# Binder substitutions against Prefoldin subunit 1

The target is Prefoldin subunit 1 from Saccharomycetales.

Target sequence: MSVPPEALQKVLLEMDNQLNKTQSDLSSTNYQLAQIDASLNAIKVSKTNLVRLCNNDERVWQGVGKAFVSDDVSSYLASVSQEEKVMSQSKEALEKKKHYLDTTLNNTLENMARIVNPSKN
Starting binder sequence: SPNPFGGDGMMAVAKAAVEVYKENPDDGEVQAILREMMQSNLDLLEEYGDDPDFAELKALLKEALA

In silico complex, binder last:
Amino acid sequence: MSVPPEALQKVLLEMDNQLNKTQSDLSSTNYQLAQIDASLNAIKVSKTNLVRLCNNDERVWQGVGKAFVSDDVSSYLASVSQEEKVMSQSKEALEKKKHYLDTTLNNTLENMARIVNPSKN
Amino acid sequence: SPNPFGGDGMMAVAKAAVEVYKENPDDGEVQAILREMMQSNLDLLEEYGDDPDFAELKALLKEALA
């Protein structure tokens, strides 16, 4: 293993800083993706259960002013569907960020290897 | 807000590489290593198209390699 030229030590230091930041950003991005996936799944389950509950209790609700209760459920479903849409857009952006971070990580490691072992073509 | 793709770190590396490249014009080993690295980075960024988050970085690398 040869010692890299002293002039390249500054570049290696910046690459090490970039590597640490990229690894930290990847860890944070993966955590955020896991949180969004859990929230999207919880929304899906809640919507399914609400629809099933409304169908099962339809006859009971008719005697208690069903139109008012149906408006509240409709408002809830619209609100939850909007939240689901916003979360799905955030997920797509985070997946793109993750892809760039994975690519940056691999490129940084390859460049550091090129500096440390320059005899390779 | 911060650049979601980590472009600030890549810019710092590129600026350091360009500085060292310009400061060591007579060191053939340093010149060859840094040119190869800068070209590899530019090729990678070109794969992602005209992303405005990388426009300044691409310009820096293109100027240094010219």
């Amino acid at each position: 293993m040869s010692v890299p030229p002293e002039a390249l030590q500054k570049v290696l230091l910046e690459m090490d800083n970039q590597l640490n930041k990229t690894q930290s950003d990847l860890s944070s991005t993966n955590y955020q993706l896991a949180q969004i996936d859990a929230s999207l799944n919880a929304i899906k389950v809640s919507k399914t259960n609400l629809v099933r509950l409304c169908n099962n209790d339809e006859r009971v609700w008719q005697g208690v002013g069903k139109a008012f209760v149906s408006d509240d459920v409709s408002s809830y479903l619209a609100s939850v569907s909007q939240e689901e849409k916003v979360m799905s857009q955030s997920k797509e952006a985070l997946e793109k960020k993750k892809h760039y971070l994975d690519t940056t990580l691999n490129n940084t490691l390859e460049n550091m290897a090129r500096i440390v072992n320059p005899s390779k073509n | 807000s911060p650049n979601p793709f980590g472009g600030d770190g890549m810019m710092a590396v590129a600026k350091a590489a360009v500085e060292v490249y310009k400061e060591n014009p007579d060191d053939g080993e340093v010149q060859a290593i840094l040119r190869e690295m800068m070209q590899s980075n530019l090729d990678l960024l070109e794969e992602y198209g005209d992303d405005p988050d990388f426009a300044e970085l691409k310009a820096l690398l293109k100027e240094a390699l010219a």

The structures described here are computed models of the target and binder together, and the binding outcomes are predictions drawn from them, not measurements.

## M37V + Y48F

Both substitutions fell on the binder's helix 2. Met37 lay against the target's Val11, Met15 and Asn111, while Tyr48 hydrogen-bonded to the target's His99 and Thr103 and rested on His99 and Tyr100. This candidate ranked better than the starting sequence, so both changes were carried forward. Val37 kept Met15 and Asn111 but gave up Val11, and Phe48 kept only Tyr100. Contacts were lost, not gained, so they do not explain the improvement, and the two changes cannot be separated.

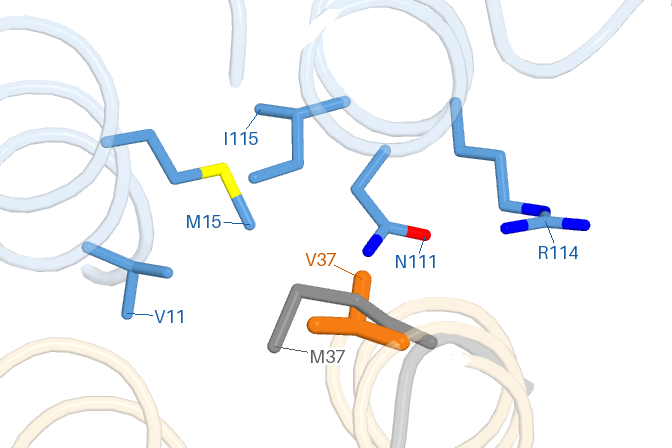
M37V in close-up, with the old side chain in gray, the new one in orange and the target's Val11, Met15, Asn111, Arg114 and Ile115 in blue. Dashes in these pictures mark polar contacts in a single prediction; the text counts only contacts that most of the models share.

## I33L + V37I

Ile33, on helix 2, sat against the target's Leu8, Ile115 and Pro118. Val37, one turn further along, touched Met15 and Asn111. With both replaced, predicted affinity was essentially unchanged, and the parent sequence stayed in place. Leu33 exchanged Pro118 for Arg114, and Ile37 added Ile115. All four side chains are aliphatic and similar in size, which probably explains why so little changed.

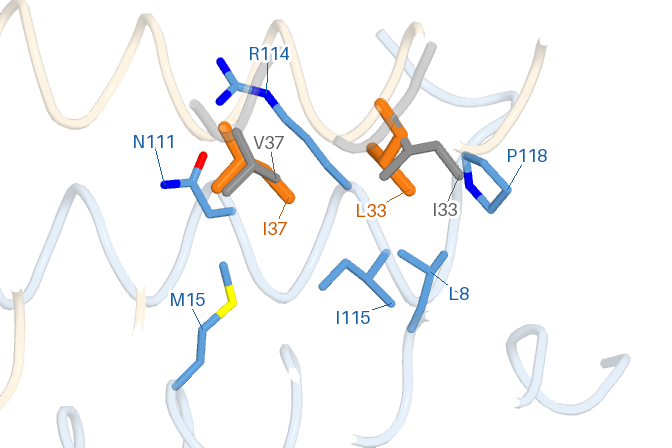
I33L and V37I beside the target's Leu8, Met15, Asn111, Arg114, Ile115 and Pro118.

## F48L + F54H

Phe48 rested on the target's Tyr100. Phe54, on the binder's helix 3, had no lasting contact with the target. The candidate was predicted to bind about as well as the parent sequence, which was retained. Leu48 still covered Tyr100, and His54 only grazed that same residue. A likely reading is that a greasy side chain of moderate size is enough at position 48, aromatic or not.

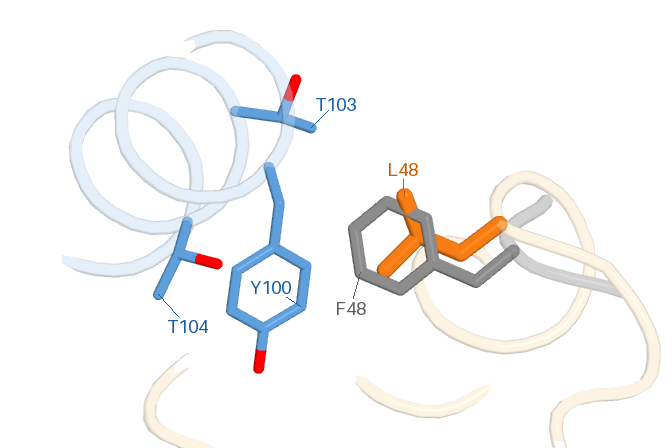
F48L near the target's Tyr100, Thr103 and Thr104.

## P4Y + E29A

Pro4, in the loop ahead of helix 1, leaned on the target's Lys97. Glu29, at the start of helix 2, had only marginal contact with Pro5 and Pro118. Predicted binding was neither stronger nor weaker, and neither change was kept. Tyr4 made only slight contact with Lys97, and Ala29 made none that lasted. The larger ring at position 4 apparently found no better footing than proline had.

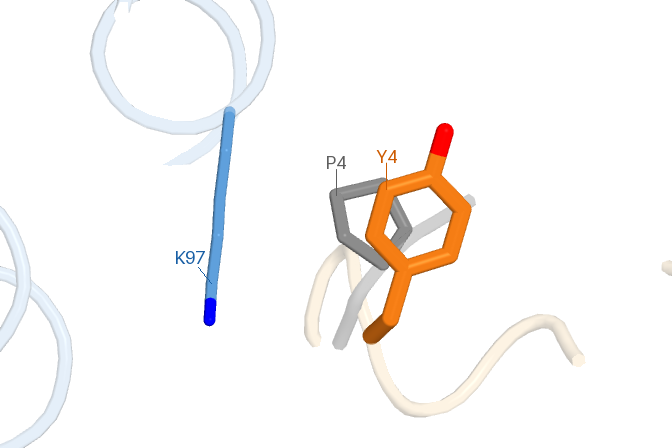
P4Y beside the target's Lys97.

## F5S + V13D

Phe5, in the same loop, lay on the target's Tyr100 and Leu101. Val13, on helix 1, was set against Glu14, Met15 and Gln18. This pair was predicted to impair binding severely, and the parent sequence was kept. The model could no longer place either residue reliably against the target. Two hydrophobic side chains had become polar or charged, and Asp13 would bring negative charge towards the target's Glu14. Either change could be responsible.

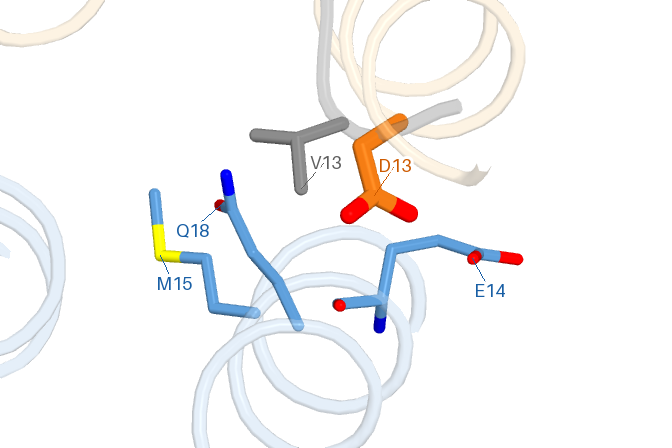
V13D, laid onto the earlier design's pose, near the target's Glu14, Met15 and Gln18.

## E19L + E36Y

Here two salt bridges were removed: Glu19, on helix 1, paired with the target's Lys10, and Glu36, on helix 2, paired with Arg114. The candidate ranked level with the parent sequence, which remained the reference. Leu19 had only a light touch on Lys10, whereas Tyr36 lay against Arg114 and hydrogen-bonded to the target's Glu110. Tyr36's new contacts may have offset the lost charge pairs, or those pairs may have contributed little.

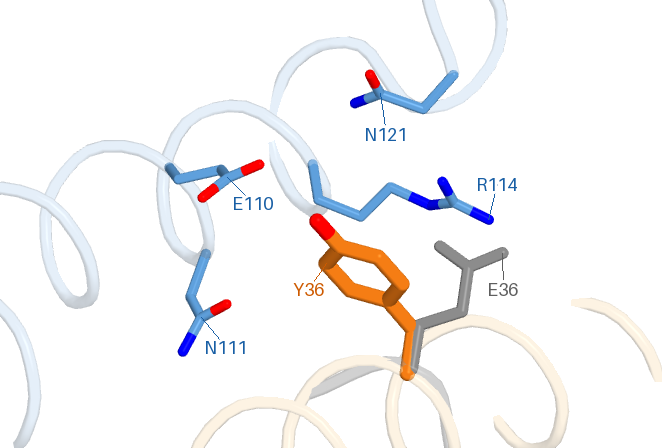
E36Y near the target's Glu110, Asn111, Arg114 and Asn121.

## P4F + N41D

Pro4 again started out against the target's Lys97. Asn41, on helix 2, hydrogen-bonded to Asn107 and Asn111. With both replaced, predicted affinity rose, and the pair joined the parent sequence. Phe4 covered Ala93 as well as Lys97, and its backbone hydrogen-bonded to Lys97. Asp41 kept both asparagine partners. The wider hydrophobic cover from Phe4 is a plausible source of the gain, though the contribution of N41D was not isolated.

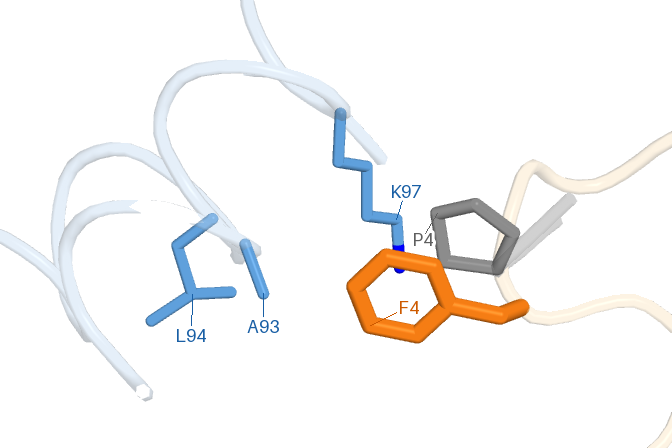
P4F against the target's Ala93, Leu94 and Lys97.

## F5L + V37F

In the updated parent sequence, Phe5 spanned the target's Lys96, Lys97 and Tyr100, and Val37 touched Met15 and Asn111. Predicted binding was far weaker for this candidate, and both changes were dropped. Leu5 had only a glancing contact with Lys97, and neighboring Phe4 lost Ala93 and its backbone hydrogen bond. Phe37 kept the contacts of Val37. The missing aromatic surface at position 5 may be to blame, but the extra bulk at position 37 cannot be ruled out.

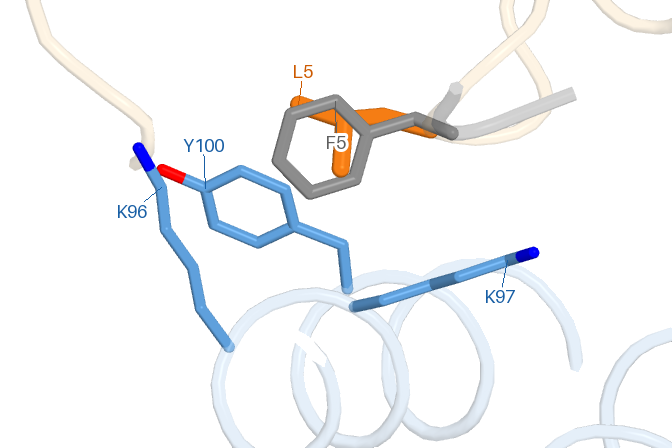
F5L near the target's Lys96, Lys97 and Tyr100.

## E36D + L45M

Glu36 formed its salt bridge with the target's Arg114, and Leu45, further along helix 2, only brushed Tyr100. The swap made no real difference to predicted affinity, and the parent sequence stood. Asp36 was left with slight contact to Arg114 and no salt bridge, probably because its side chain is shorter. Met45 touched Tyr100 as lightly as leucine had.

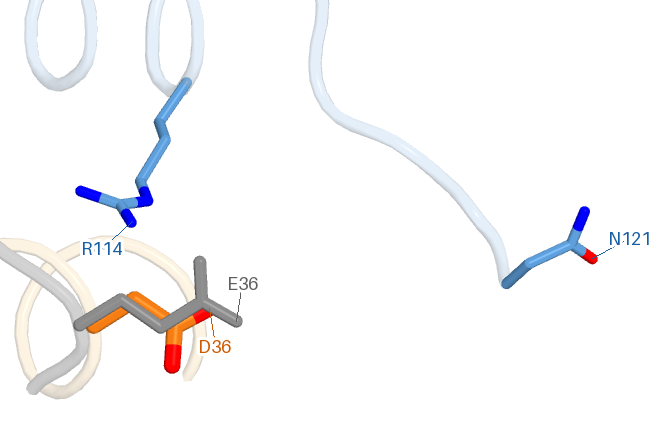
E36D near the target's Arg114 and Asn121.

## V30I + A32S

Val30, near the start of helix 2, sat against the target's Pro5 and Leu8, while Ala32 had no stable contact with the target. The candidate came out even with the parent sequence, and nothing was carried forward. Ile30 held on to Leu8 but not Pro5, and Ser32 remained without a lasting contact. One extra methylene on an already hydrophobic side chain is a small change, which fits the flat result.

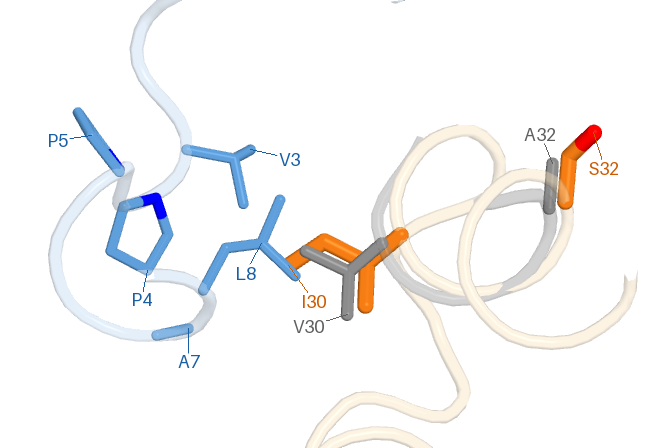
V30I and A32S near the target's Val3, Pro4, Pro5, Ala7 and Leu8.

## G7T + E36A

Gly7, where the loop meets helix 1, made marginal contact with the target's Tyr100. Glu36 still held its salt bridge with Arg114. This double substitution was predicted to improve binding, and both changes entered the parent sequence. Thr7 touched Tyr100 no more than glycine had, and Ala36 rested on Arg114 without a charge pair. The binder's Asp8 also came to lie against the target's Lys21. Threonine is less flexible than glycine, which may have steadied this stretch, but the contacts do not settle the matter.

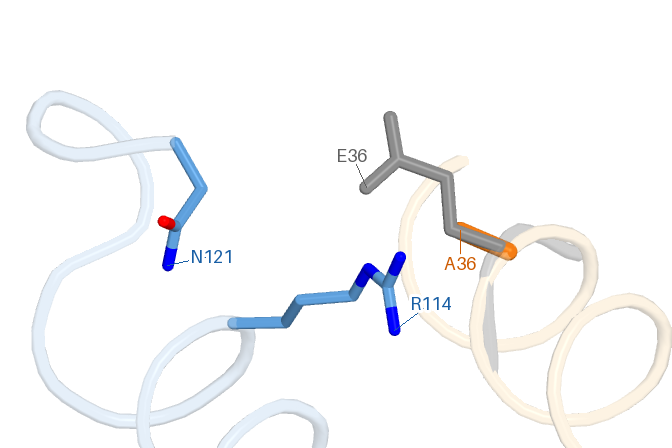
E36A beside the target's Arg114 and Asn121.

## F4L + V30F

Phe4 now covered the target's Ala93, Leu94 and Lys97, with its backbone hydrogen-bonded to Lys97. Val30 lay on Leu8. This candidate ranked worse, and the parent sequence was kept. Leu4 retained only a faint contact with Lys97, while Phe30 reached both Pro5 and Leu8. Ile33 lost Leu8, and Asp8 lost its contacts with Lys21. The smaller, non-aromatic side chain at position 4 is a reasonable suspect, although V30F was not tested apart from it.

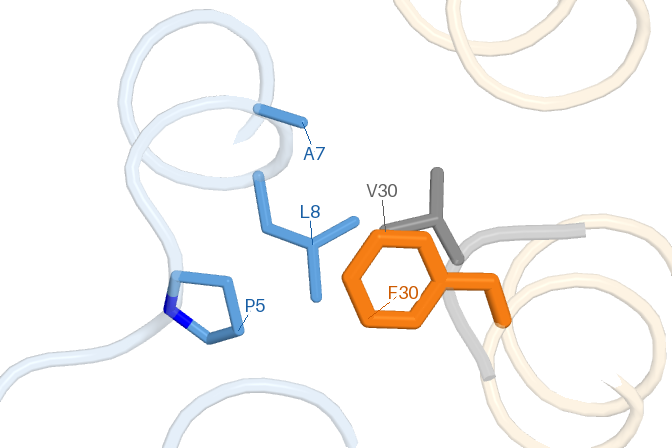
V30F near the target's Pro5, Ala7 and Leu8.

## A17Y + D41S

Ala17, on helix 1, only skimmed the target's Val11, and Asp41 hydrogen-bonded to Asn107 and Asn111. Predicted affinity fell when both were replaced, so neither was adopted. Tyr17 gained contact with Val11 and Met15, but Ser41 kept only Asn111. The shorter serine's loss of a hydrogen-bonding partner may have contributed, as may the bulk of Tyr17; the two effects remain entangled.

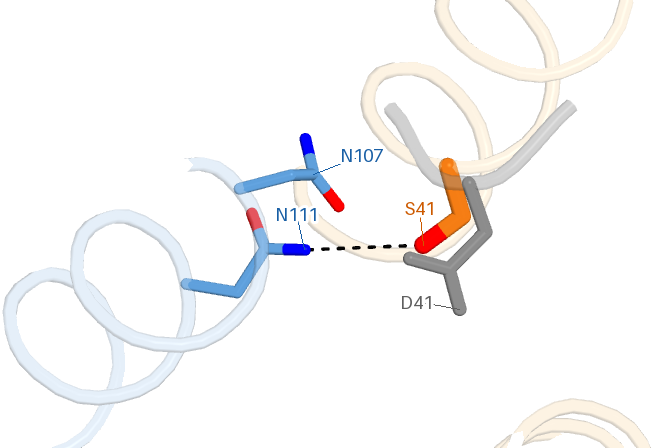
D41S near the target's Asn107 and Asn111.

## E29D + F48Y

Glu29 still had only a slight contact with the target's Pro5 and Pro118, while Phe48 lay against His99, Tyr100 and Thr103. The candidate matched the parent sequence in predicted binding, and the parent was retained. Asp29 had no lasting contact. Tyr48 sat on Lys96 and Tyr100, and its side chain hydrogen-bonded to the backbone of Tyr100. That new bond may have balanced the contacts given up.

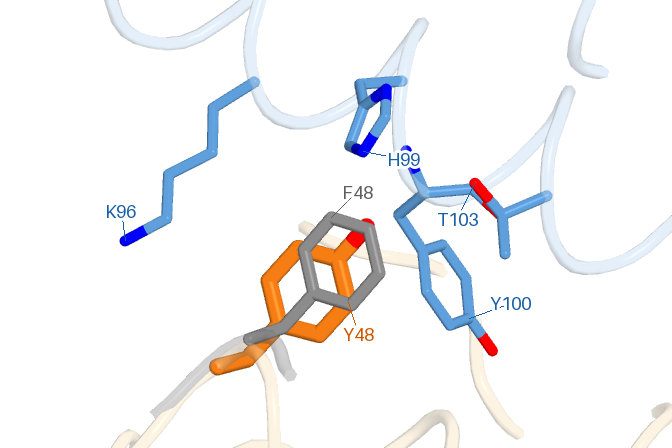
F48Y near the target's Lys96, His99, Tyr100 and Thr103.

## A16L + S40D

Ala16, on helix 1, rested on the target's Lys10 and Val11, and Ser40, on helix 2, hydrogen-bonded to Asn107. Predicted affinity was neither higher nor lower, and both changes were set aside. Leu16 touched Lys10 and Glu14. Asp40 formed a salt bridge with Arg114 but also came close to Glu110, which carries the same charge. Attraction and repulsion may largely have cancelled.

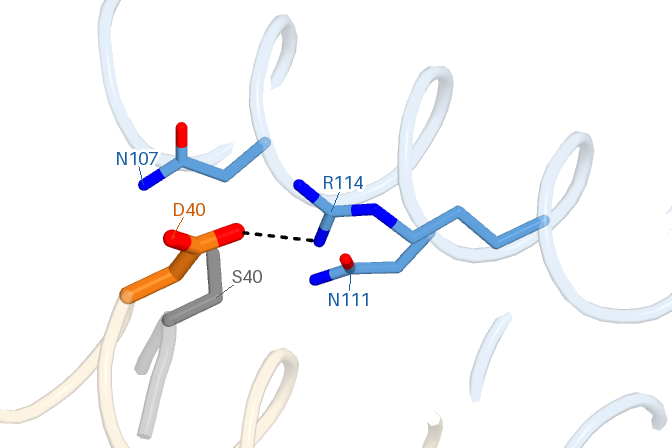
S40D near the target's Asn107, Asn111 and Arg114.

## L34F + A36D

Leu34, on helix 2, sat against the target's Leu8 and Val11, and Ala36 against Arg114. Together, the replacements left predicted binding where it was, and the parent sequence was unchanged. Phe34 added Ile115 to its contacts, but Val30 and Ile33 both lost Leu8. Asp36 scarcely met Arg114. The added aromatic surface seems to have been offset by contacts lost nearby.

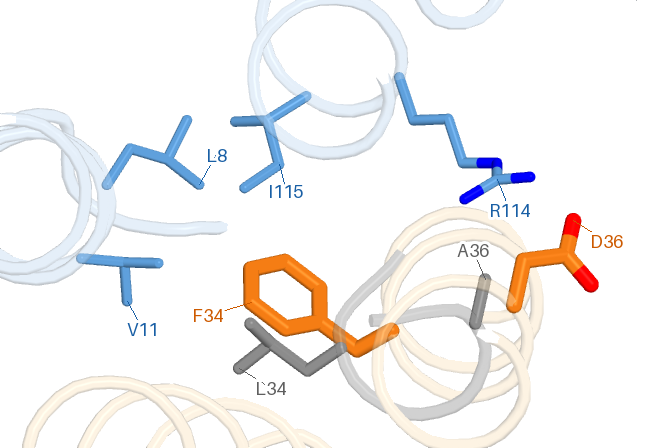
L34F and A36D near the target's Leu8, Val11, Arg114 and Ile115.

## The final design

The best-ranked sequence carries P4F, G7T, E36A, M37V, N41D and Y48F, and its predicted binding is far stronger than that of the starting sequence.

Final binder sequence: SPNFFGTDGMMAVAKAAVEVYKENPDDGEVQAILRAVMQSDLDLLEEFGDDPDFAELKALLKEALA

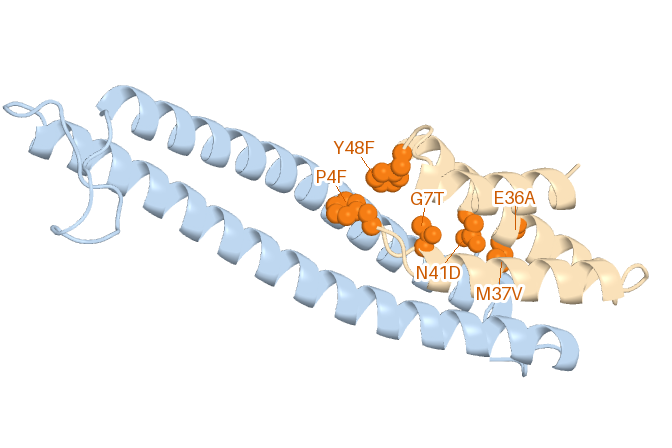
The whole final complex, with the target in pale blue, the binder in pale orange and the side chains that differ from the start as orange spheres.

## What this target wants from a binder

The predictions favor an aromatic anchor in the binder's first loop. Phe5 lies across the target's Lys96, Lys97 and Tyr100, and both candidates that lacked it fell far behind, though each carried a second change. Phenylalanine also looks best at position 4, against Ala93, Leu94 and Lys97; proline, tyrosine and leucine all did less well in their pairings.

Along the helices, the predictions favor hydrophobic side chains facing the target's own hydrophobic patches: Val13 near Met15, and Val30, Ile33 and Leu34 around Leu8. Exchanges of similar shape were tolerated at 30 and 33. Position 37 accepts valine or isoleucine, while phenylalanine there is a doubtful choice. Position 48, facing Tyr100, accepts phenylalanine, tyrosine or leucine.

Position 41 suits a side chain that can hydrogen-bond to both Asn107 and Asn111, as Asp41 does. A salt bridge to Arg114 from position 36 appears dispensable, since alanine served there in the best design.

The changes to avoid are polar or negatively charged replacements in the hydrophobic contacts at 5 and 13, and a smaller side chain in place of either loop phenylalanine. Because substitutions were tested in pairs, these remain leanings rather than rules, and whether any of these designs truly binds is unknown.